# Side-chain swaps in a nanobody against a Trm112 family protein

The surface covered by this nanobody consisted mostly of loops, along with a short strand and the edge of a helix. It belonged to a Trm112 family protein from Planctomycetota and mixed nonpolar, polar and charged side chains.

Target: MTHRKTNPLQRVIDLELLQLLCCPVDRSPLHEAGPDLLNAINEAIQKNALYTLSGRPVQKQVHGVLVRRDNSVGYLIHDFIPALIGEEGVDLAPFERVSLS

Starting binder: QVQLQESGGGLVQAGGSLRLSCAASGTTSGIIYTGWYRQAPGKEREFVATIYINGGTLYADSVKGRFTISRDNAKNTVYLQMNSLKPEDTAVYYCAVRLPNYGGDARKGLYWGQGTQVTVSS

Structure prediction before any mutation:
Amino acid sequence: MTHRKTNPLQRVIDLELLQLLCCPVDRSPLHEAGPDLLNAINEAIQKNALYTLSGRPVQKQVHGVLVRRDNSVGYLIHDFIPALIGEEGVDLAPFERVSLS
Amino acid sequence: QVQLQESGGGLVQAGGSLRLSCAASGTTSGIIYTGWYRQAPGKEREFVATIYINGGTLYADSVKGRFTISRDNAKNTVYLQMNSLKPEDTAVYYCAVRLPNYGGDARKGLYWGQGTQVTVSS
């Protein structure tokens, strides 16, 4: 099998690869954000209202977000490459309602 | 260290208005955002509104069009103007500030006030 499997709905990361990834801070499992959270994050980027934990503005739309099991932090995916660096994570507290719905 | 003091809560009839204040003191340079969260009895805390250092704002869908977050930099104070209040807005409202965290631990660099009660009667 030489082809990367695609998600039937909206996955950016191959499911086999996703199982090997973990949070760079606490090694918790990650899951890919659903479409509602992804859309909310991209809307926030459009409004210049998204910053990394290190305080850097996020200015480019993202293709996906990897979310830690506790839903507290997300890691952005640009061009199918997840940014798994602790300080480049984004705080998901402003998106709690979206994550639940 | 940053210290936060909320005020402006109280009892109000449905359809009424309140303005909450969050006054910040101490080390306030570098605040990435100031946000409002609320927790109703028996429920988990939920996001309400955030204002970022660049002036950008976010609102929960449940409060859009009714609540407005704003900032007075001269007073180091962030306000939440709450209009058209409903009984489901009843909660303890907390302000929080996000300072940078270079270690990547989202639990660090987030500081909370003590909360102010808002009660909306029908």
């Amino acid at each position: 099998m030489t082809h990367r499997k695609t998600n039937p709905l909206q996955r950016v990361i191959d499911l086999e690869l996703l199982q090997l990834l973990c949070c760079p801070v606490d090694r918790s499992p990650l899951h890919e954000a659903g479409p509602d959270l992804l859309n909310a994050i991209n809307e926030a980027i459009q409004k210049n209202a998204l910053y990394t934990l290190s305080g850097r503005p996020v200015q480019k739309q993202v293709h996906g977000v990897l979310v830690r099991r506790d839903n507290s932090v997300g890691y952005l995916i640009h061009d199918f490459i997840p940014a798994l660096i602790g300080e480049e994570g984004v705080d998901l507290a402003p998106f709690e309602r979206v994550s639940l719905s | 260290q940053v210290q936060l003091q909320e005020s402006g809560g109280g009892l109000v009839q449905a359809g009424g208005s309140l303005r909450l204040s969050c006054a910040a003191s101490g080390t306030t340079s570098g605040i990435i955002y100031t946000g409002w969260y609320r927790q109703a009895p028996g429920k988990e805390r939920e996001f309400v509104a955030t204002i970022y250092i660049n002036g950008g704002t976010l609102y929960a869908d449940s409060v859009k069009g009714r609540f407005t977050i704003s900032r007075d930099n001269a007073k180091n104070t962030v306000y939440l103007q709450m209009n058209s209040l409903k009984p489901e807005d009843t909660a303890v409202y907390y302000c929080a500030v996000r300072l940078p965290n270079y270690g990547g631990d989202a639990r660090k660099g987030l500081y909370w006030g003590q909360g102010t009660q808002v009660t909306v009667s029908s």

No binder here was made or tested; all structures and binding effects were computed. Numbering runs sequentially along each chain, without an antibody scheme. Each candidate was built on, and compared with, the best design so far, called the template.

## P100->A

The binder's P100, in CDR3, rested against the target's S54. The alanine variant's predicted affinity stayed level with the template's, and the swap was not kept. Alanine only grazed the target's L53, S54 and G55, while the binder's R98 gained packing against target D91. The proline ring appeared dispensable.

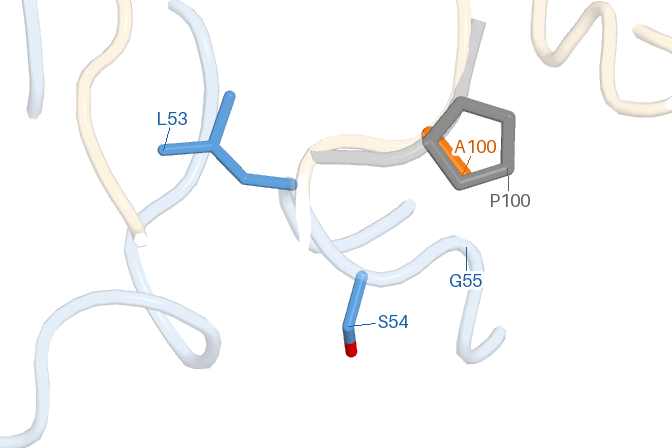
P100->A near target L53, S54 and G55, with the old side chain gray, the new one orange and target residues blue. In every panel, a dashed line is a polar contact in that particular model; the text goes by what most predictions agree on, which may be fewer bonds.

## Y52->N

In CDR2, the binder's Y52 lay against target A49 and Y51 and hydrogen-bonded to the A49 backbone. Asparagine was predicted to be indistinguishable from the template, which stayed. It touched target Y51 and bonded to the N48 backbone, while the binder's N54 lost its own bond there and some packing. The binder's F47 gained a backbone hydrogen bond with target E96, so gains and losses may have cancelled.

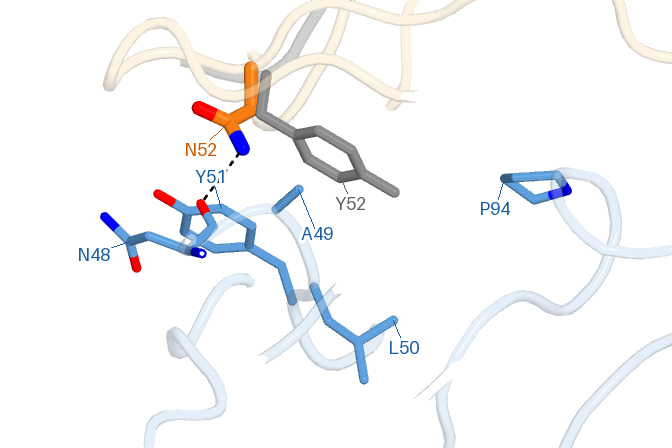
Y52->N with target N48, A49, L50, Y51 and P94.

## Y52->L and Y102->E

This candidate replaced both the binder's Y52, beside target A49 and Y51, and its CDR3 residue Y102, which leaned on target S54. The pair left a far weaker predicted binder and was discarded. No reliable bound structure emerged, and this candidate alone could not separate the two effects.

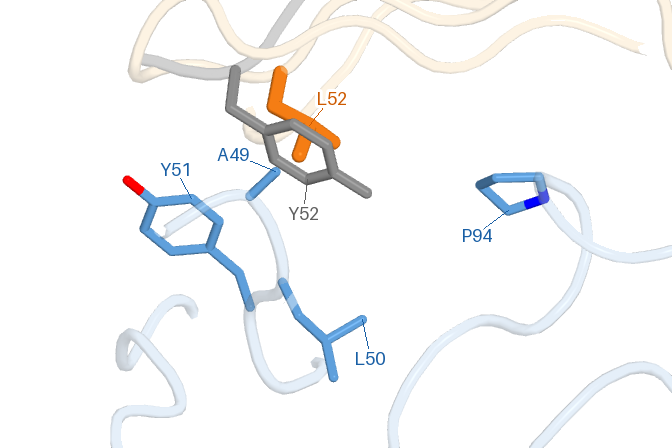
Y52->L with target A49, L50, Y51 and P94.

## Y52->L

Here only the binder's Y52 changed, giving up its ring and its hydrogen bond to target A49. The complex was likely far looser than the template's, again without a trustworthy structure, and the swap was rejected. Leucine thus sufficed for a large loss, leaving the effect of Y102->E unknown. Since asparagine was tolerated, the missing ring alone could not explain it.

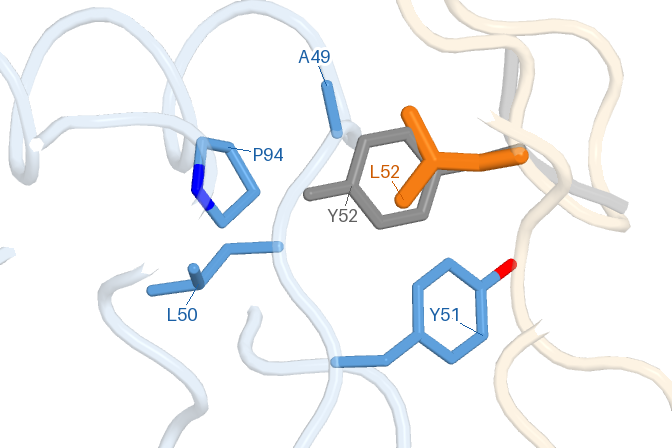
Y52->L as a single swap, with target A49, L50, Y51 and P94.

## G104->A

The binder's G104, in CDR3, brushed target V25, L53, G86 and E87. With alanine, predicted affinity sank below the template's, so glycine stayed. Only a faint contact with target V25 remained. Glycine permits backbone angles that other residues resist, and the loop may have needed that freedom.

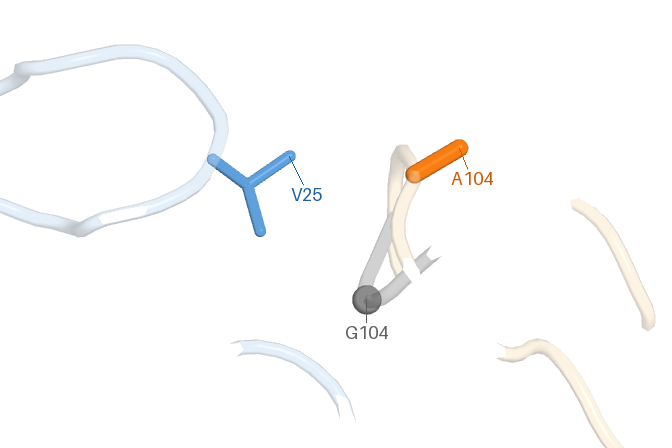
G104->A near target V25, with the old binder laid onto the new pose.

## Y33->F and G104->S

The binder's Y33, in CDR1, hydrogen-bonded to target D91, while its G104 skimmed the patch around target V25. Binding was predicted to be far looser than the template's, and neither swap was kept. The variant could not be placed reliably. Phenylalanine lacks the hydroxyl for that bond, and serine restricts the backbone more than glycine, so either or both could have contributed.

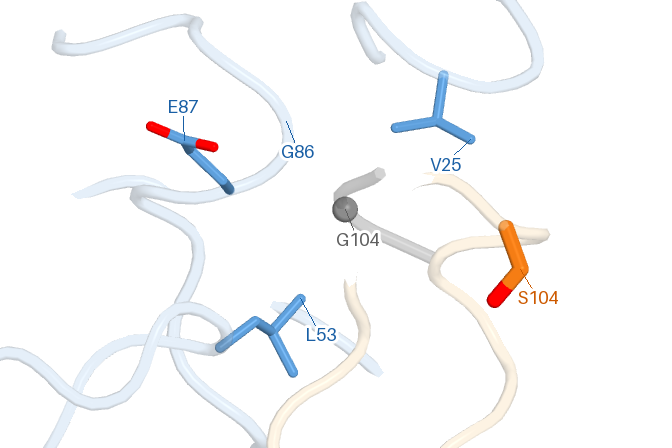
G104->S near target V25, L53, G86 and E87, with the variant laid onto the earlier design's pose.

## D105->A

The binder's D105, in CDR3, made only glancing contact with target L53. Alanine left a far weaker predicted binder, with no dependable bound structure, and was dropped. So light a contact did not explain the loss; perhaps the aspartate helped shape the loop.

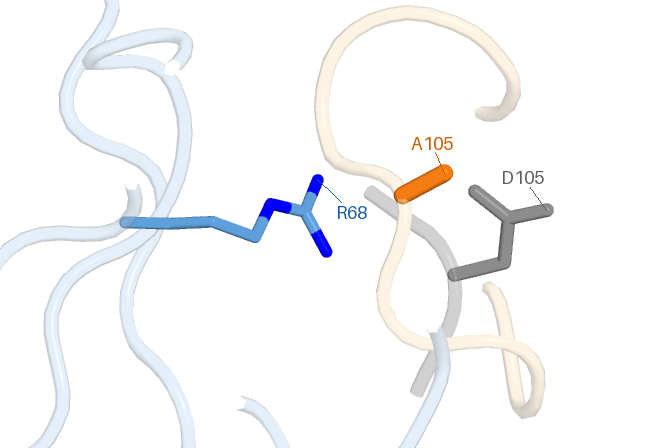
D105->A with target R68.

## Y52->K

Lysine replaced the binder's Y52, the ring beside target A49 and Y51. The complex was expected to be far looser than the template's, so tyrosine remained. No convincing binding arrangement was found. Burying a charge there may have been costly, although that could not account for the similar result with leucine.

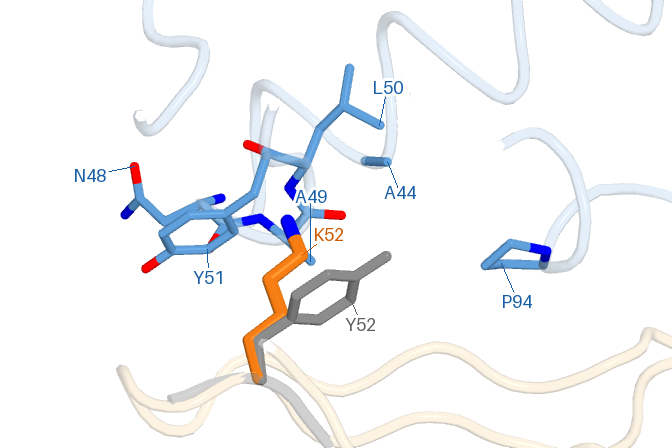
Y52->K near target A44, N48, A49, L50, Y51 and P94, with the variant laid onto the earlier design's pose.

## Y33->H

The binder's Y33, hydrogen-bonded to target D91, became histidine. Predicted affinity rose above the template's, and this candidate became the new template. Histidine kept the bond, while the binder's T50 gained contact with target P94 and its A106 with target S72. A smaller ring that could still donate a hydrogen bond plausibly let the surfaces settle closer.

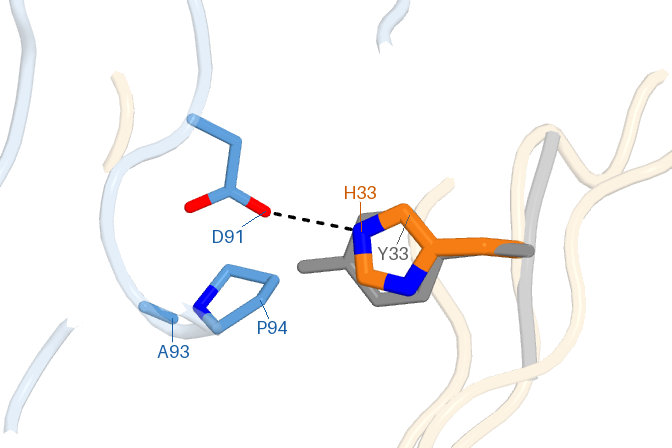
Y33->H with target D91, A93 and P94.

## P100->V

The binder's P100, against target S54, was swapped for valine. The prediction was tighter binding than the template's, and valine was carried forward. It retained the S54 contact, while the binder's I32 and R98 now met target L53 and its H33 met target P94. Alanine had made no clear difference on the earlier template, suggesting that valine's branched bulk mattered more than simply removing proline.

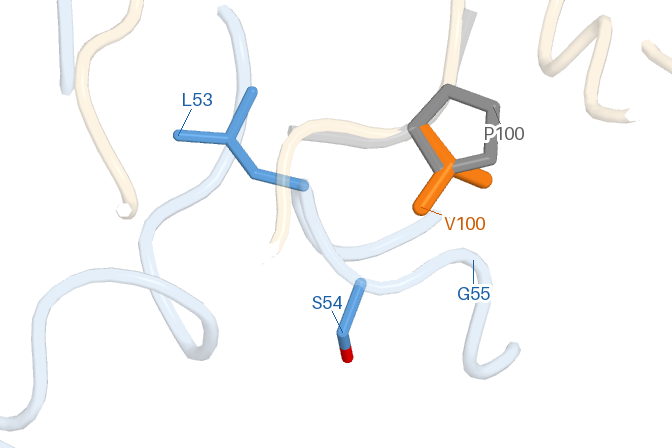
P100->V with target L53, S54 and G55.

## G56->Y

In CDR2, the binder's G56 lay just within reach of target N48 and A49. Tyrosine left a weaker predicted binder and was not retained. It pressed against target K47 and A49, but the binder's L58 lost target A44 and A49, and its Y52 lost target L50. The large ring seemingly made its contacts at its neighbours' expense.

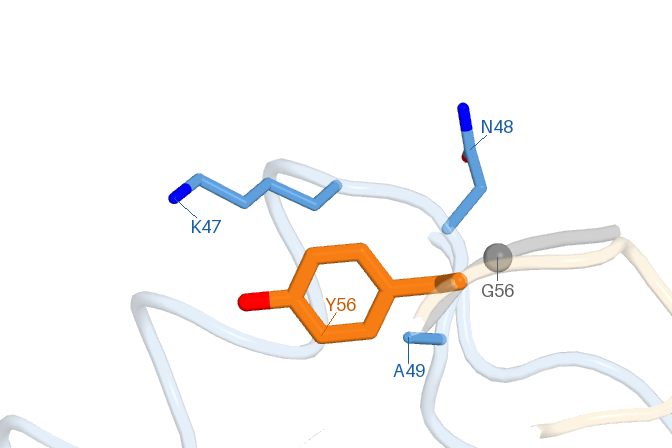
G56->Y with target K47, N48 and A49.

## G30->S and G56->A

The binder's G30, in CDR1, had no lasting target contact, and its G56 grazed target N48 and A49. The complex bearing both swaps was likely tighter than the template's, and both were carried forward. Serine also stayed clear of the target, whereas alanine nestled against target A49. A methyl group may have fitted where tyrosine crowded, but neither swap was tried alone, so the gain belonged to the pair.

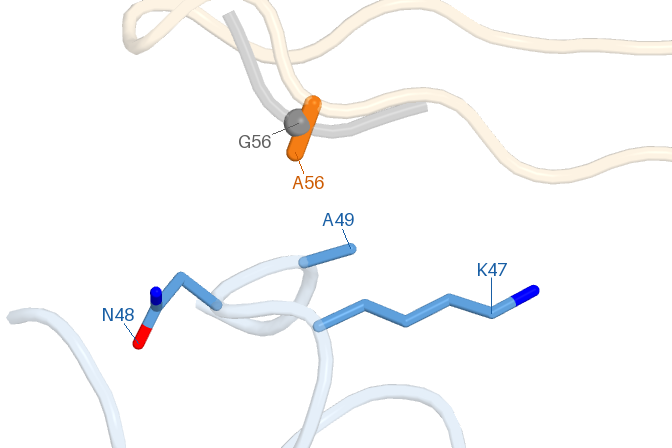
G56->A with target K47, N48 and A49.

## L99->F

The binder's L99, in CDR3, only brushed target L53. With phenylalanine, predicted affinity stayed level, and the template was unchanged. The ring found no stable partner on the target, which probably explains why extra nonpolar surface added nothing.

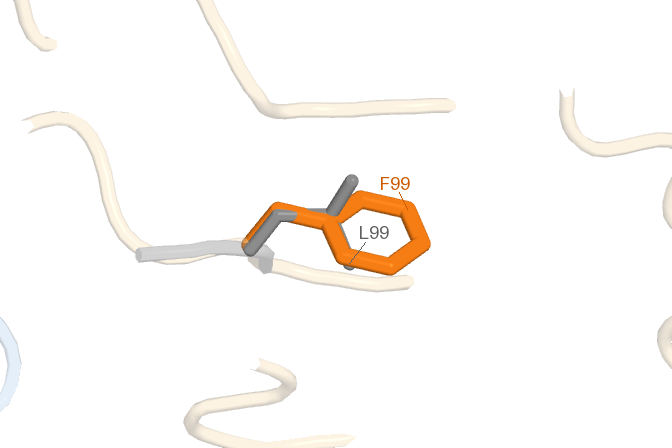
L99->F, with no target residue close enough to be drawn.

## R98->F

The binder's R98, in CDR3, lay against target L53 and D91 and formed a salt bridge with D91. Phenylalanine was predicted to bind more loosely than the template and was set aside. It touched both residues but could not pair with the charge, and the binder's Y52 lost target L50. Packing apparently could not substitute for the salt bridge.

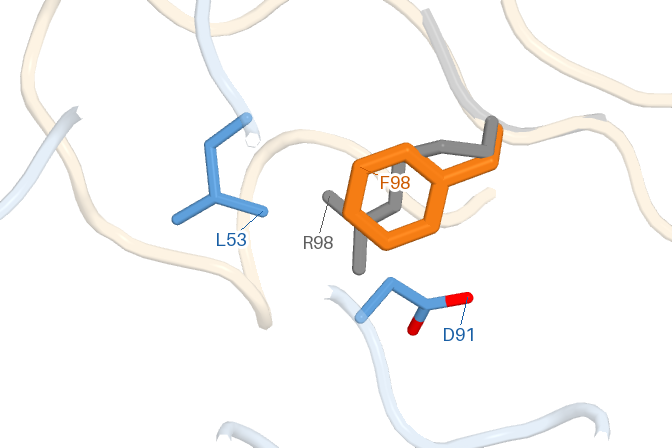
R98->F with target L53 and D91.

## Y52->V

In this template, the binder's Y52 touched target A49, L50 and Y51, without its original hydrogen bond. Valine left an equally good predicted binder and was not adopted. It kept target A49 and Y51 but lost L50. The contacts did not explain why valine was tolerated when leucine was not, though the template had changed in between.

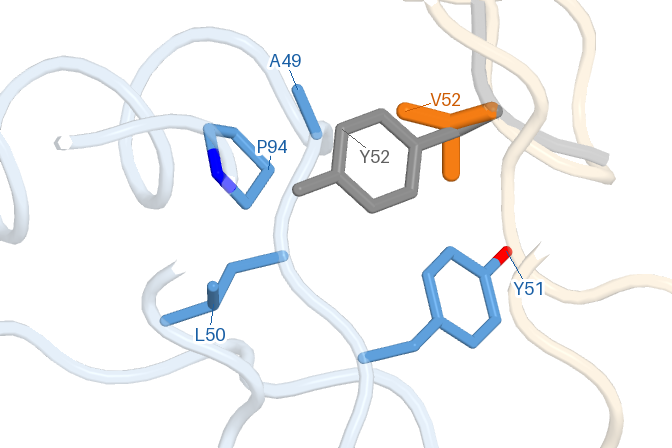
Y52->V with target A49, L50, Y51 and P94.

## L99->I

Isoleucine replaced the binder's L99, marginally in touch with target L53. The complex was likely no different in strength from the template's, which stayed. Isoleucine made no persistent target contact, and a salt bridge between the binder's framework E46 and target R97 brought no clear benefit. Position 99 seemed peripheral.

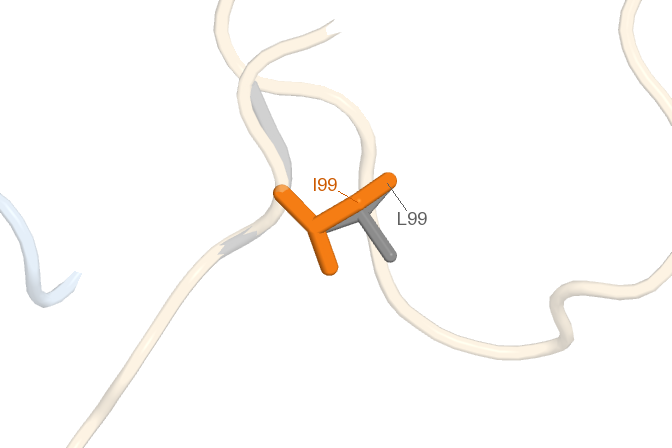
L99->I, with no target residue close enough to be drawn.

## The resulting design and what the target favors

The best design carried G30->S, Y33->H, G56->A and P100->V. It was predicted to bind far better than the start, with a confidently modelled interface.

Final binder: QVQLQESGGGLVQAGGSLRLSCAASGTTSSIIHTGWYRQAPGKEREFVATIYINGATLYADSVKGRFTISRDNAKNTVYLQMNSLKPEDTAVYYCAVRLVNYGGDARKGLYWGQGTQVTVSS

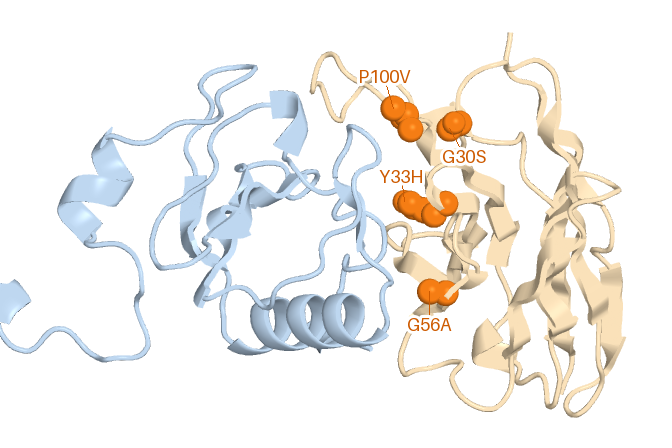
The whole final complex, with the target pale blue, the binder pale orange and side chains that differ from the start as orange spheres.

The predictions favored meeting target D91 with a compact hydrogen-bond donor, the binder's H33, and a positive charge, its R98. Along target L53 and S54, they favored branched valine at binder position 100, beside a backbone hydrogen bond from the binder's N101. Small alanine at binder position 56 suited target A49, at least alongside serine at position 30.

Other modelled contacts were never varied directly. The binder's I32, I53 and N54 gathered around target Y51, its Y37, F47 and T50 covered target A93 and P94, and its L58 met target A44, A49 and F95. Its R107 formed a salt bridge with target D26, although near the like charge of target R68.

In the binder, the predictions favored keeping G104 and D105 despite their initially faint contacts. Position 52 accepted tyrosine, asparagine or valine in the templates tried, and position 99 was indifferent among the nonpolar residues tried. They argued against leucine or lysine at 52, a bulky ring at 56, and trading the charge at 98 for packing alone.